Designing a small binder for a thiamine-binding protein domain

How do you cover a greasy patch of protein without stranding the polar groups around it? The target here, a thiamine-binding protein domain-containing protein from Bacillota, presents leucines, valines and an isoleucine on a helix and its neighboring strands. Beside them lie acidic side chains and exposed backbone, which are costly to take away from water.

The target sequence: MANAVMAIQVLPEADSTKELLRLVDVAIAEIDAAGMSYEVGAFETTIEGDLDNLMKLLHRIQISVTDSGAPRISNYIKLSYAPAEHILTTDEKLAKYREVNNKNSHQIK

The starting binder, a helical protein of 66 residues: SKELLYQLGFQTAYLKFLLDKGDNSERAKKAYKALKRIIEEAKAEGADPEAIQFAEDVVREFEAAQ

Computed backbone of the complex, before any changes:
Amino acid sequence: MANAVMAIQVLPEADSTKELLRLVDVAIAEIDAAGMSYEVGAFETTIEGDLDNLMKLLHRIQISVTDSGAPRISNYIKLSYAPAEHILTTDEKLAKYREVNNKNSHQIK
Amino acid sequence: SKELLYQLGFQTAYLKFLLDKGDNSERAKKAYKALKRIIEEAKAEGADPEAIQFAEDVVREFEAAQ
């Protein structure tokens, strides 16, 4: 269940166009491999997922791109987070309540 | 501009990534059209010819795979 959206532009420092292309390819491979839904727009890539997974992906991008040779990396990031406090339906909440009541009934007996 | 160079580089790398995977889906077609548009903008601004040439090579590779 997606509870967050990250829009990111990855800006590795590079000494040539060829090096820039190689470094951004590292980031693209990480985004694709993460398995979250993403869309590449004109200026940024939008990724939808769980907040924890988005932060892990963001972290992995920084490390992978710099490990691949970028002396510095900059990012422009927009992040929206909405906790999933209303995922449970009324029926699901009632099922939890019935489970607790059944447990208490057995304990009384 | 620097921003245009980053846009061109990223879009070039993305289409190449999809092409290397053999991706012929709607996202690949969308990426192809986007790269063609950014190439036109890069030419109009006189951006780095090497970056434009690499982008055009990827466009040609995609077209040949159709």
């Amino acid at each position: 269940m997606a509870n967050a959206v990250m829009a990111i532009q990855v800006l590795p420092e590079a000494d040539s166009t060829k090096e820039l292309l190689r470094l951004v390819d590292v980031a693209i491979a990480e985004i694709d491999a993460a398995g979250m839904s993403y869309e590449v727009g004109a200026f940024e890539t939008t990724i939808e997922g769980d907040l924890d997974n988005l932060m892990k992906l963001l972290h992995r991008i920084q490390i992978s791109v710099t490990d691949s040779g970028a002396p510095r990396i900059s990012n422009y990031i927009k992040l929206s987070y909405a906790p999933a406090e209303h995922i449970l339906t009324t029926d699901e909440k009632l099922a939890k309540y019935r489970e607790v009541n059944n447990k208490n009934s057995h304990q009384i007996k | 501009s620097k921003e245009l160079l980053y846009q061109l580089g990223f879009q070039t790398a993305y289409l190449k990534f999809l092409l290397d995977k053999g991706d012929n889906s709607e996202r690949a077609k969308k990426a192809y059209k986007a790269l063609k548009r950014i190439i036109e903008e890069a030419k109009a601004e006189g951006a780095d010819p090497e970056a434009i040439q690499f982008a055009e090579d990827v466009v040609r590779e995609f077209e040949a795979a159709q």

All structures and effects described here are a model's predictions, plausible but untested by experiment. Each variant is compared with the parent sequence, meaning the best design so far, and edits always refer to the binder.

The first variant is Y14F, in helix 1, and its predicted binding outlook is negative. Phenylalanine rests against target I28, Y38 and V40, just as tyrosine does. Elsewhere, binder Y6 loses its hydrogen bond to the backbone of target P12, so the cost may be indirect. The edit is dropped.

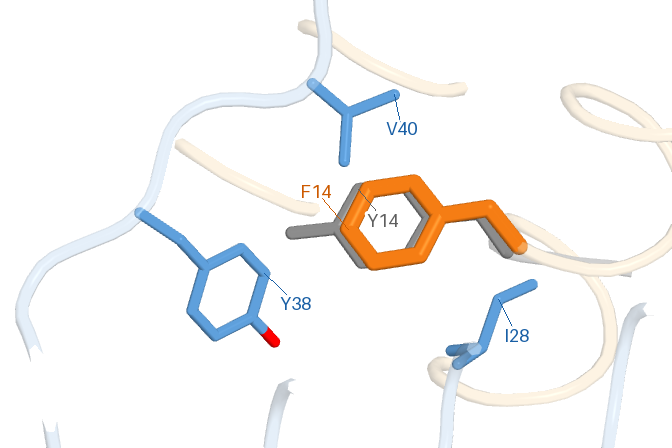
Y14F beside target I28, Y38 and V40, with the old side chain in gray, the new one in orange and target residues in blue. In every panel, a dashed line is a polar contact in that particular model; the description keeps to bonds found in a majority of the models.

Next the binder is altered by Y6F/K21L/F54V, and its modelled grip loosens. Binder F6 still touches target L11 and L20 but has no hydroxyl to offer the P12 backbone. K21L removes a salt bridge to target D32, while binder V54 stays in contact with target L21. The lost polar links are plausible causes, though the edits cannot be judged separately.

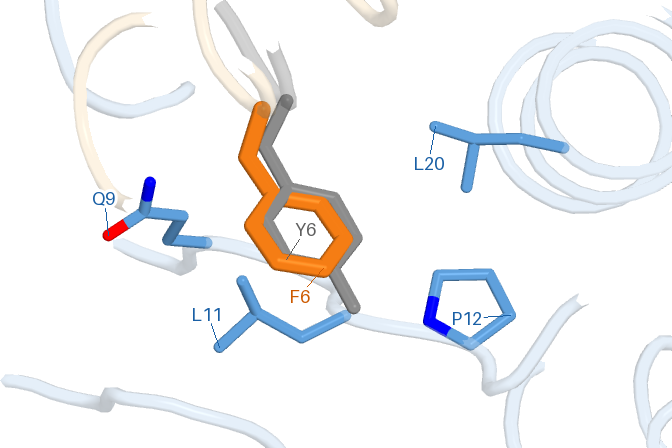
Y6F with target Q9, L11, P12 and L20.

With Y6H/Y14H/F54A in place, the binder is predicted to bind far worse. Its H6 makes no bond to target P12, its H14 no longer reaches target Y38, and its A54 only grazes target L21. Shrinking three aromatic side chains at once probably leaves too little surface buried.

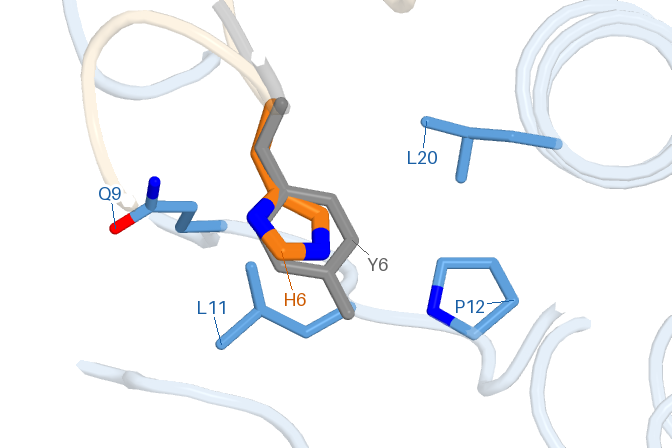
Y6H with target Q9, L11, P12 and L20.

F17Y, placed in helix 1 of the parent sequence, appears highly unfavorable to predicted binding. The ring still covers target I28, A29 and D32, and even adds a hydrogen bond to D32. Meanwhile, binder Y6 shifts from target P12 and L20 toward Q9 and V10. The new bond may not repay that rearrangement or the cost of stripping water from a hydroxyl.

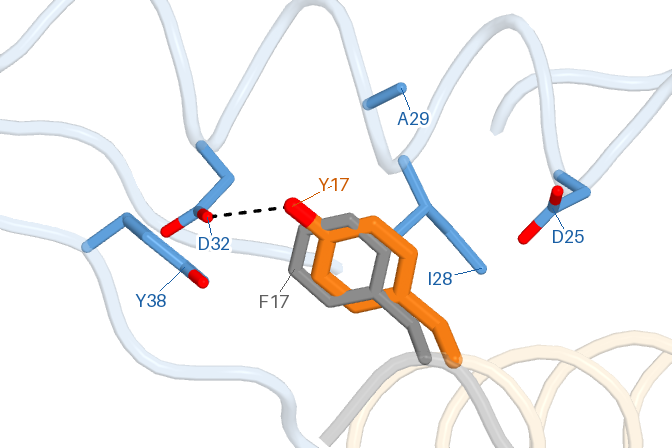
F17Y among target D25, I28, A29, D32 and Y38.

Swapped into the parent sequence, F10L sharply impairs computed binding. From the middle of helix 1, phenylalanine spans V24 and I28 on the target's helix and V40 on its strand. Leucine reaches only V40, and binder Y6 again leaves target P12 and L20. Being hydrophobic is apparently not enough without the ring's reach.

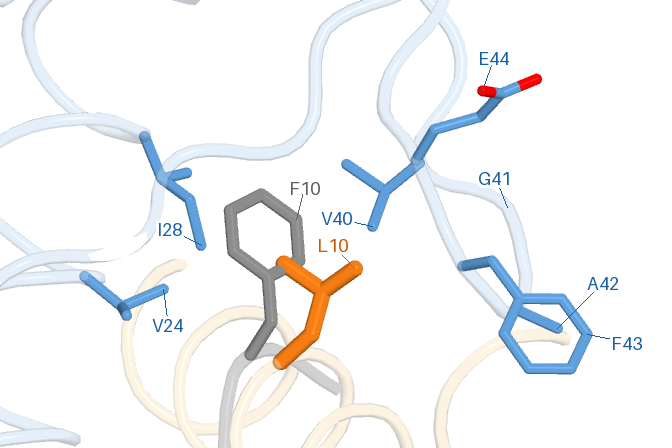
F10L facing target V24, I28 and V40 through E44.

E50I, in helix 3, is expected to lower affinity greatly. The glutamate has no lasting target contact, and isoleucine only brushes target T17. Binder Y6 loses its bond to target P12, but the contacts do not really explain so large a drop.

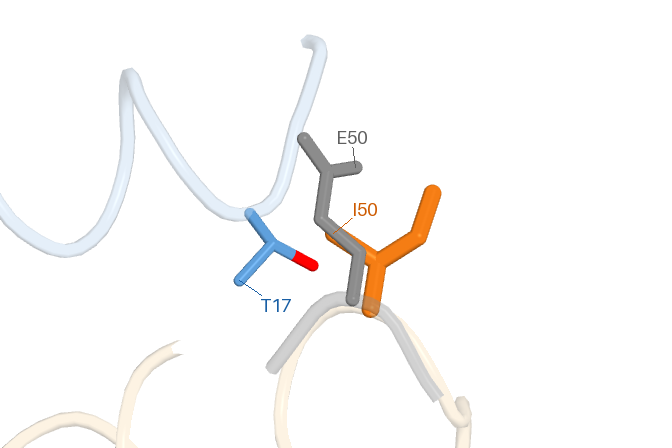
E50I near target T17.

For Y14V/A51Q/F54T, the predicted outlook is strongly negative. In the parent sequence, these positions cover target I28, Y38 and V40 from helix 1, and T17 and L21 from helix 3. The variant cannot be placed reliably on the target, so the loss of two large rings is only a suspected cause.

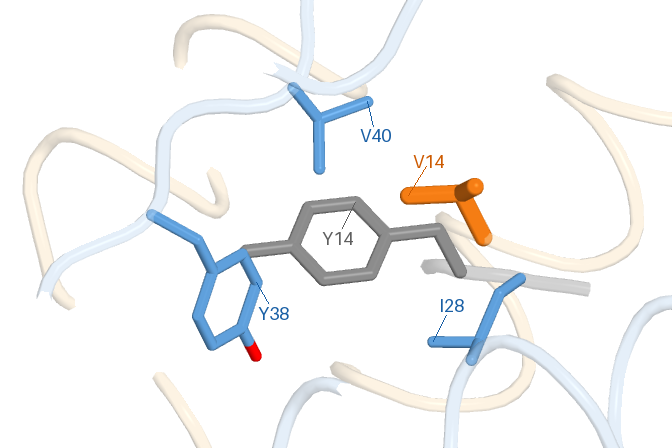
Y14V with target I28, Y38 and V40.

Altering the binder by Y6R/R27E/F54H greatly weakens its modelled hold. No trustworthy bound arrangement emerges. R27E, in helix 2, puts a negative charge where arginine pairs with target D32, and the other edits bring more polar groups to positions facing target leucines. Any of these could contribute.

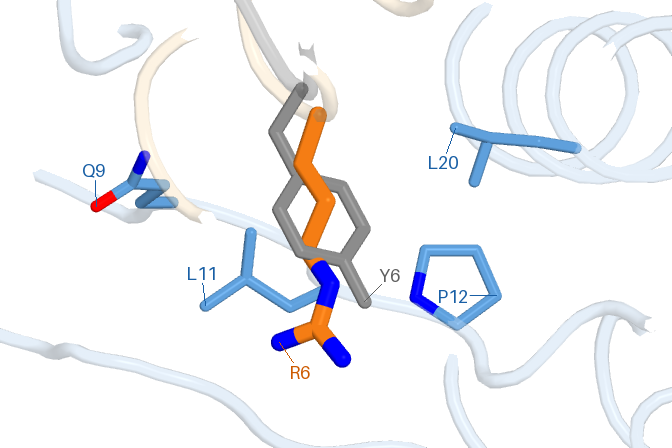
Y6R with target Q9, L11, P12 and L20.

Carrying Q11E, the binder is expected to bind much worse. The glutamine, in helix 1, forms a hydrogen bond with the backbone of target G41. Glutamate has nearly the same shape, but it cannot donate a hydrogen bond and adds negative charge near an acidic surface. That may be why the model finds no convincing way to seat this variant.

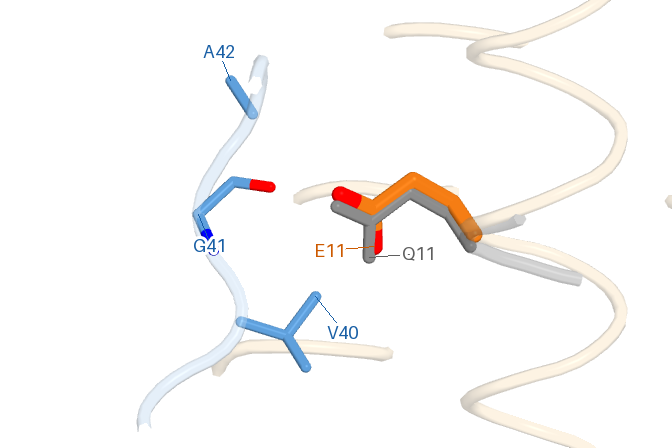
Q11E beside target V40, G41 and A42.

Y6S/D48S/A51P seems unfavorable to binding in the model. Binder S6 keeps target L11 but loses L20 and the P12 bond. In a binder loop, D48S gives up a hydrogen bond to target T17, although binder E50 supplies a new one and P51 still touches that threonine. Binder R27 also loses its bond to target Y38, and the losses apparently outweigh the gains.

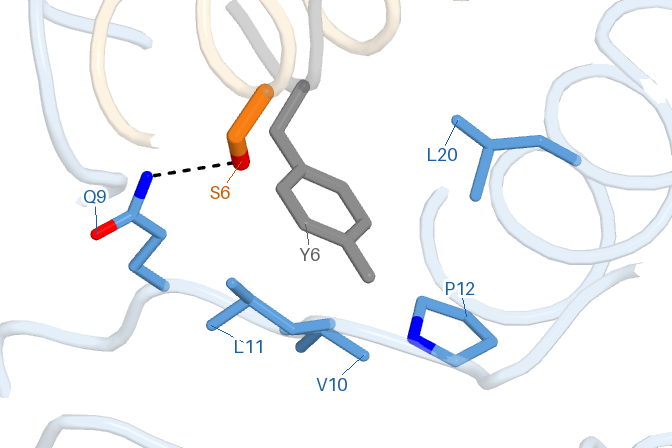
Y6S with target Q9 through P12 and L20.

Introducing K2L/F10Y/F54E severely impairs predicted binding. Binder position 2 has no stable target contact either way. Binder Y10 keeps the ring's contacts and adds a hydrogen bond to target T45, while binder E54 lies against target L21. Burying a hydroxyl or pressing a charge against leucine could each be costly, and this variant does not separate them.

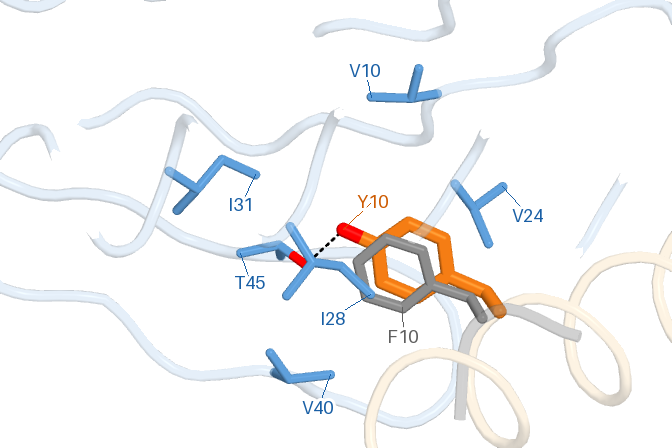
F10Y among target V10, V24, I28, I31, V40 and T45.

Y14R is expected to reduce affinity steeply. It replaces the ring lying on target I28, Y38 and V40 with a flexible, charged chain, and the binder's placement becomes uncertain. This patch probably prefers a nonpolar partner despite the acids nearby.

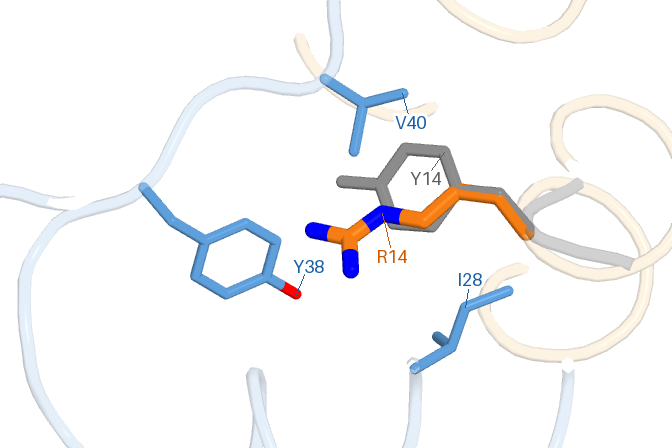
Y14R laid onto the parent sequence's pose, with target I28, Y38 and V40.

The computed outlook for F10Q/K30F/K33P is strongly negative. Binder Q10 bonds to the backbone of target G41 but abandons V24 and I28. The salt bridges from binder K30 to target E39 and from binder R27 to target D32 both disappear. Binder P33 has no steady partner on the target, though proline could distort helix 2.

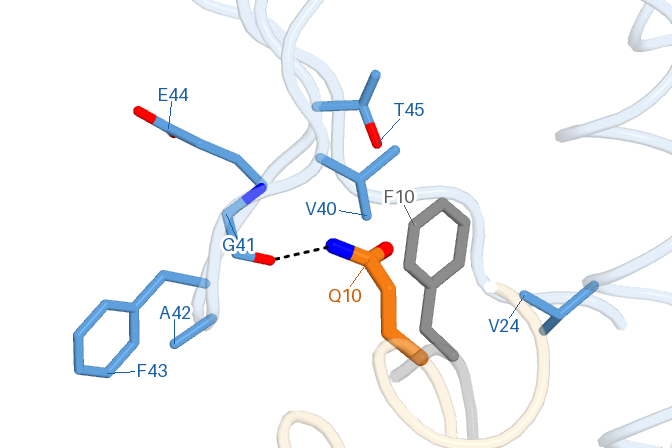
F10Q with target V24 and V40 through T45.

The binder is next altered by Y6H/Q11H/Y14F, and its predicted grip tightens. Binder H6 keeps target L11, L20 and the P12 backbone bond. Binder H11 bonds to the backbone of target A42 as well as G41, and binder F14 preserves the packing on target I28, Y38 and V40.

Histidine can both donate and accept hydrogen bonds, which suits exposed backbone. Since Y14F alone fares worse, Q11H is a tempting explanation, but no variant isolates it. All three edits pass into the new parent sequence.

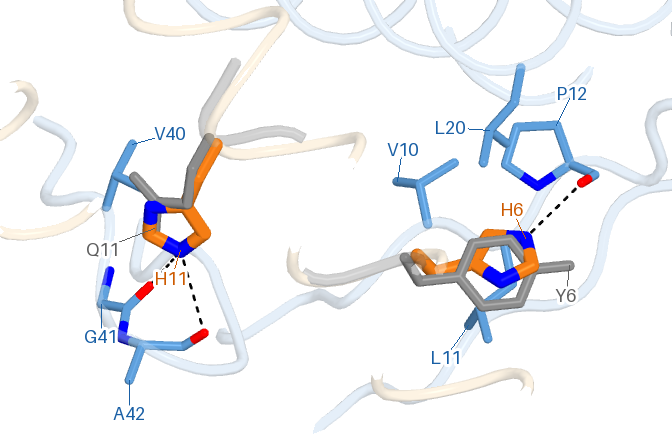
Y6H and Q11H with target V10 through P12, L20 and V40 through A42.

With F17L added, the binder is predicted to bind far worse. Leucine retains target I28 and D32 but misses A29. Farther off, binder T12 loses target L21, and binder F54 loses target T17 and K18, suggesting that the ring helps seat the whole binder.

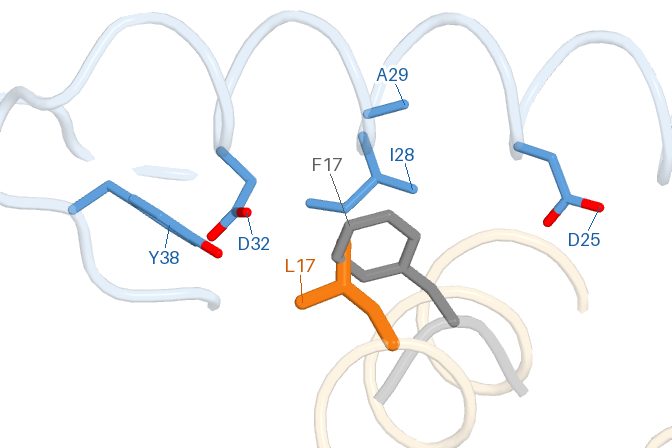
F17L among target D25, I28, A29, D32 and Y38.

G9A, in helix 1, appears favorable to computed binding. Glycine only skims target L21 and V24, whereas alanine's methyl group settles against target L20. It probably fills a small gap, and alanine also tends to stabilize helices. The edit joins the parent sequence.

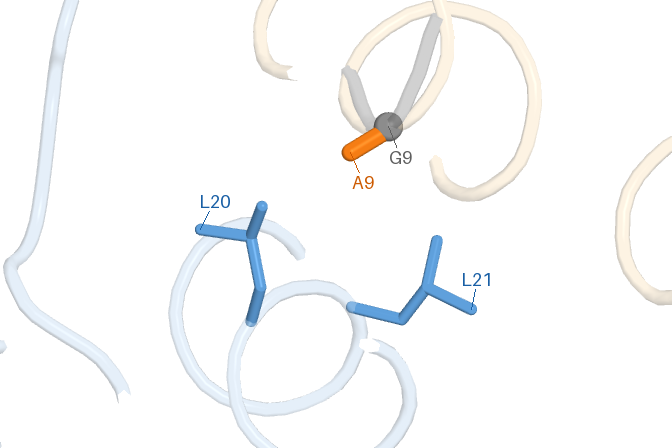
G9A beside target L20 and L21.

Swapped into that parent sequence, A9G/H11W/F17L badly impairs modelled binding. Binder G9 gives up the contact with target L20. Binder W11 leans on target V40 and G41 without histidine's backbone bonds, and binder L17 touches only target D32. Separate comparisons already count against both the glycine and the leucine, so tryptophan's share is unclear.

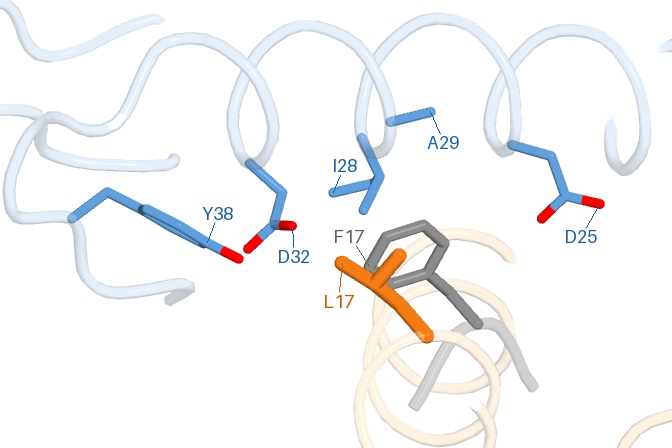
F17L with target D25, I28, A29, D32 and Y38.

Q7Y/H11I/F17H is expected to lower affinity greatly. Binder Y7 trades a backbone bond with target A42 for a bond to target Q9. Binder I11 touches A42, but its side chain cannot form hydrogen bonds. Binder H17 bonds to target D32 while losing A29. Releasing the target's loop backbone and thinning the packing may both matter, and the edits are dropped.

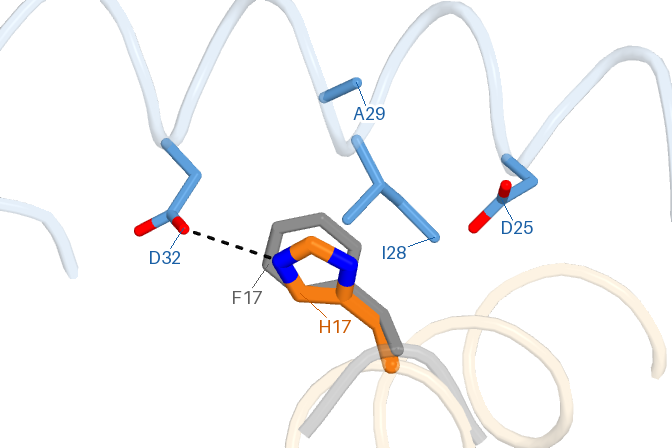
F17H with target D25, I28, A29 and D32.

The best design overall carries Y6H/G9A/Q11H/Y14F. It is predicted to bind far better than the starting binder, and its interface is modelled with confidence.

Its sequence: SKELLHQLAFHTAFLKFLLDKGDNSERAKKAYKALKRIIEEAKAEGADPEAIQFAEDVVREFEAAQ

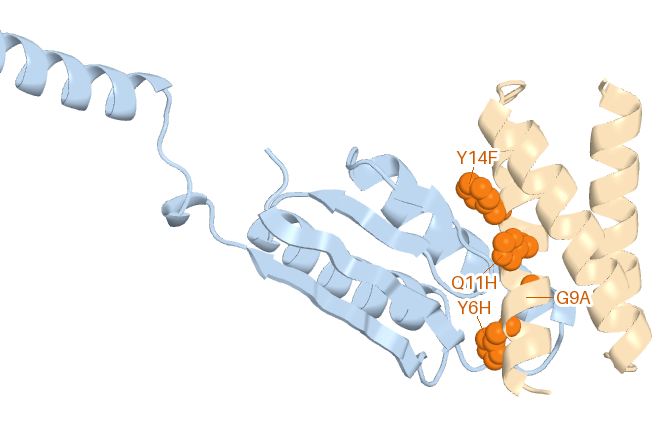
The final complex, with the target in pale blue, the binder in pale orange and side chains that differ from the start as orange spheres.

For this target, the predictions favor a helix that lays aromatic rings across the hydrophobic patch. Binder F10 spans target V24, I28 and V40, binder F14 covers target I28, Y38 and V40, and binder F17 covers target I28, A29 and D32. Leucine is a poor substitute at binder positions 10 and 17, as is tyrosine at 17. Position 14 does best with tyrosine or phenylalanine, the latter succeeding only alongside other edits. At position 9, alanine against target L20 is favored over glycine.

Around that core, the predictions favor side chains that form hydrogen bonds with the target's backbone: binder H6 with target P12, binder Q7 with target A42, and binder H11 with target G41 and A42. The best design also keeps its R27 and K30 opposite target D32 and E39, and its F54 over target T17, K18 and L21, although these positions are only ever edited in combination. The changes to avoid are shrinking the central rings, putting an acid at binder position 11, arginine at 14 or isoleucine at 50, and adding a hydrogen bond at the expense of the surrounding fit.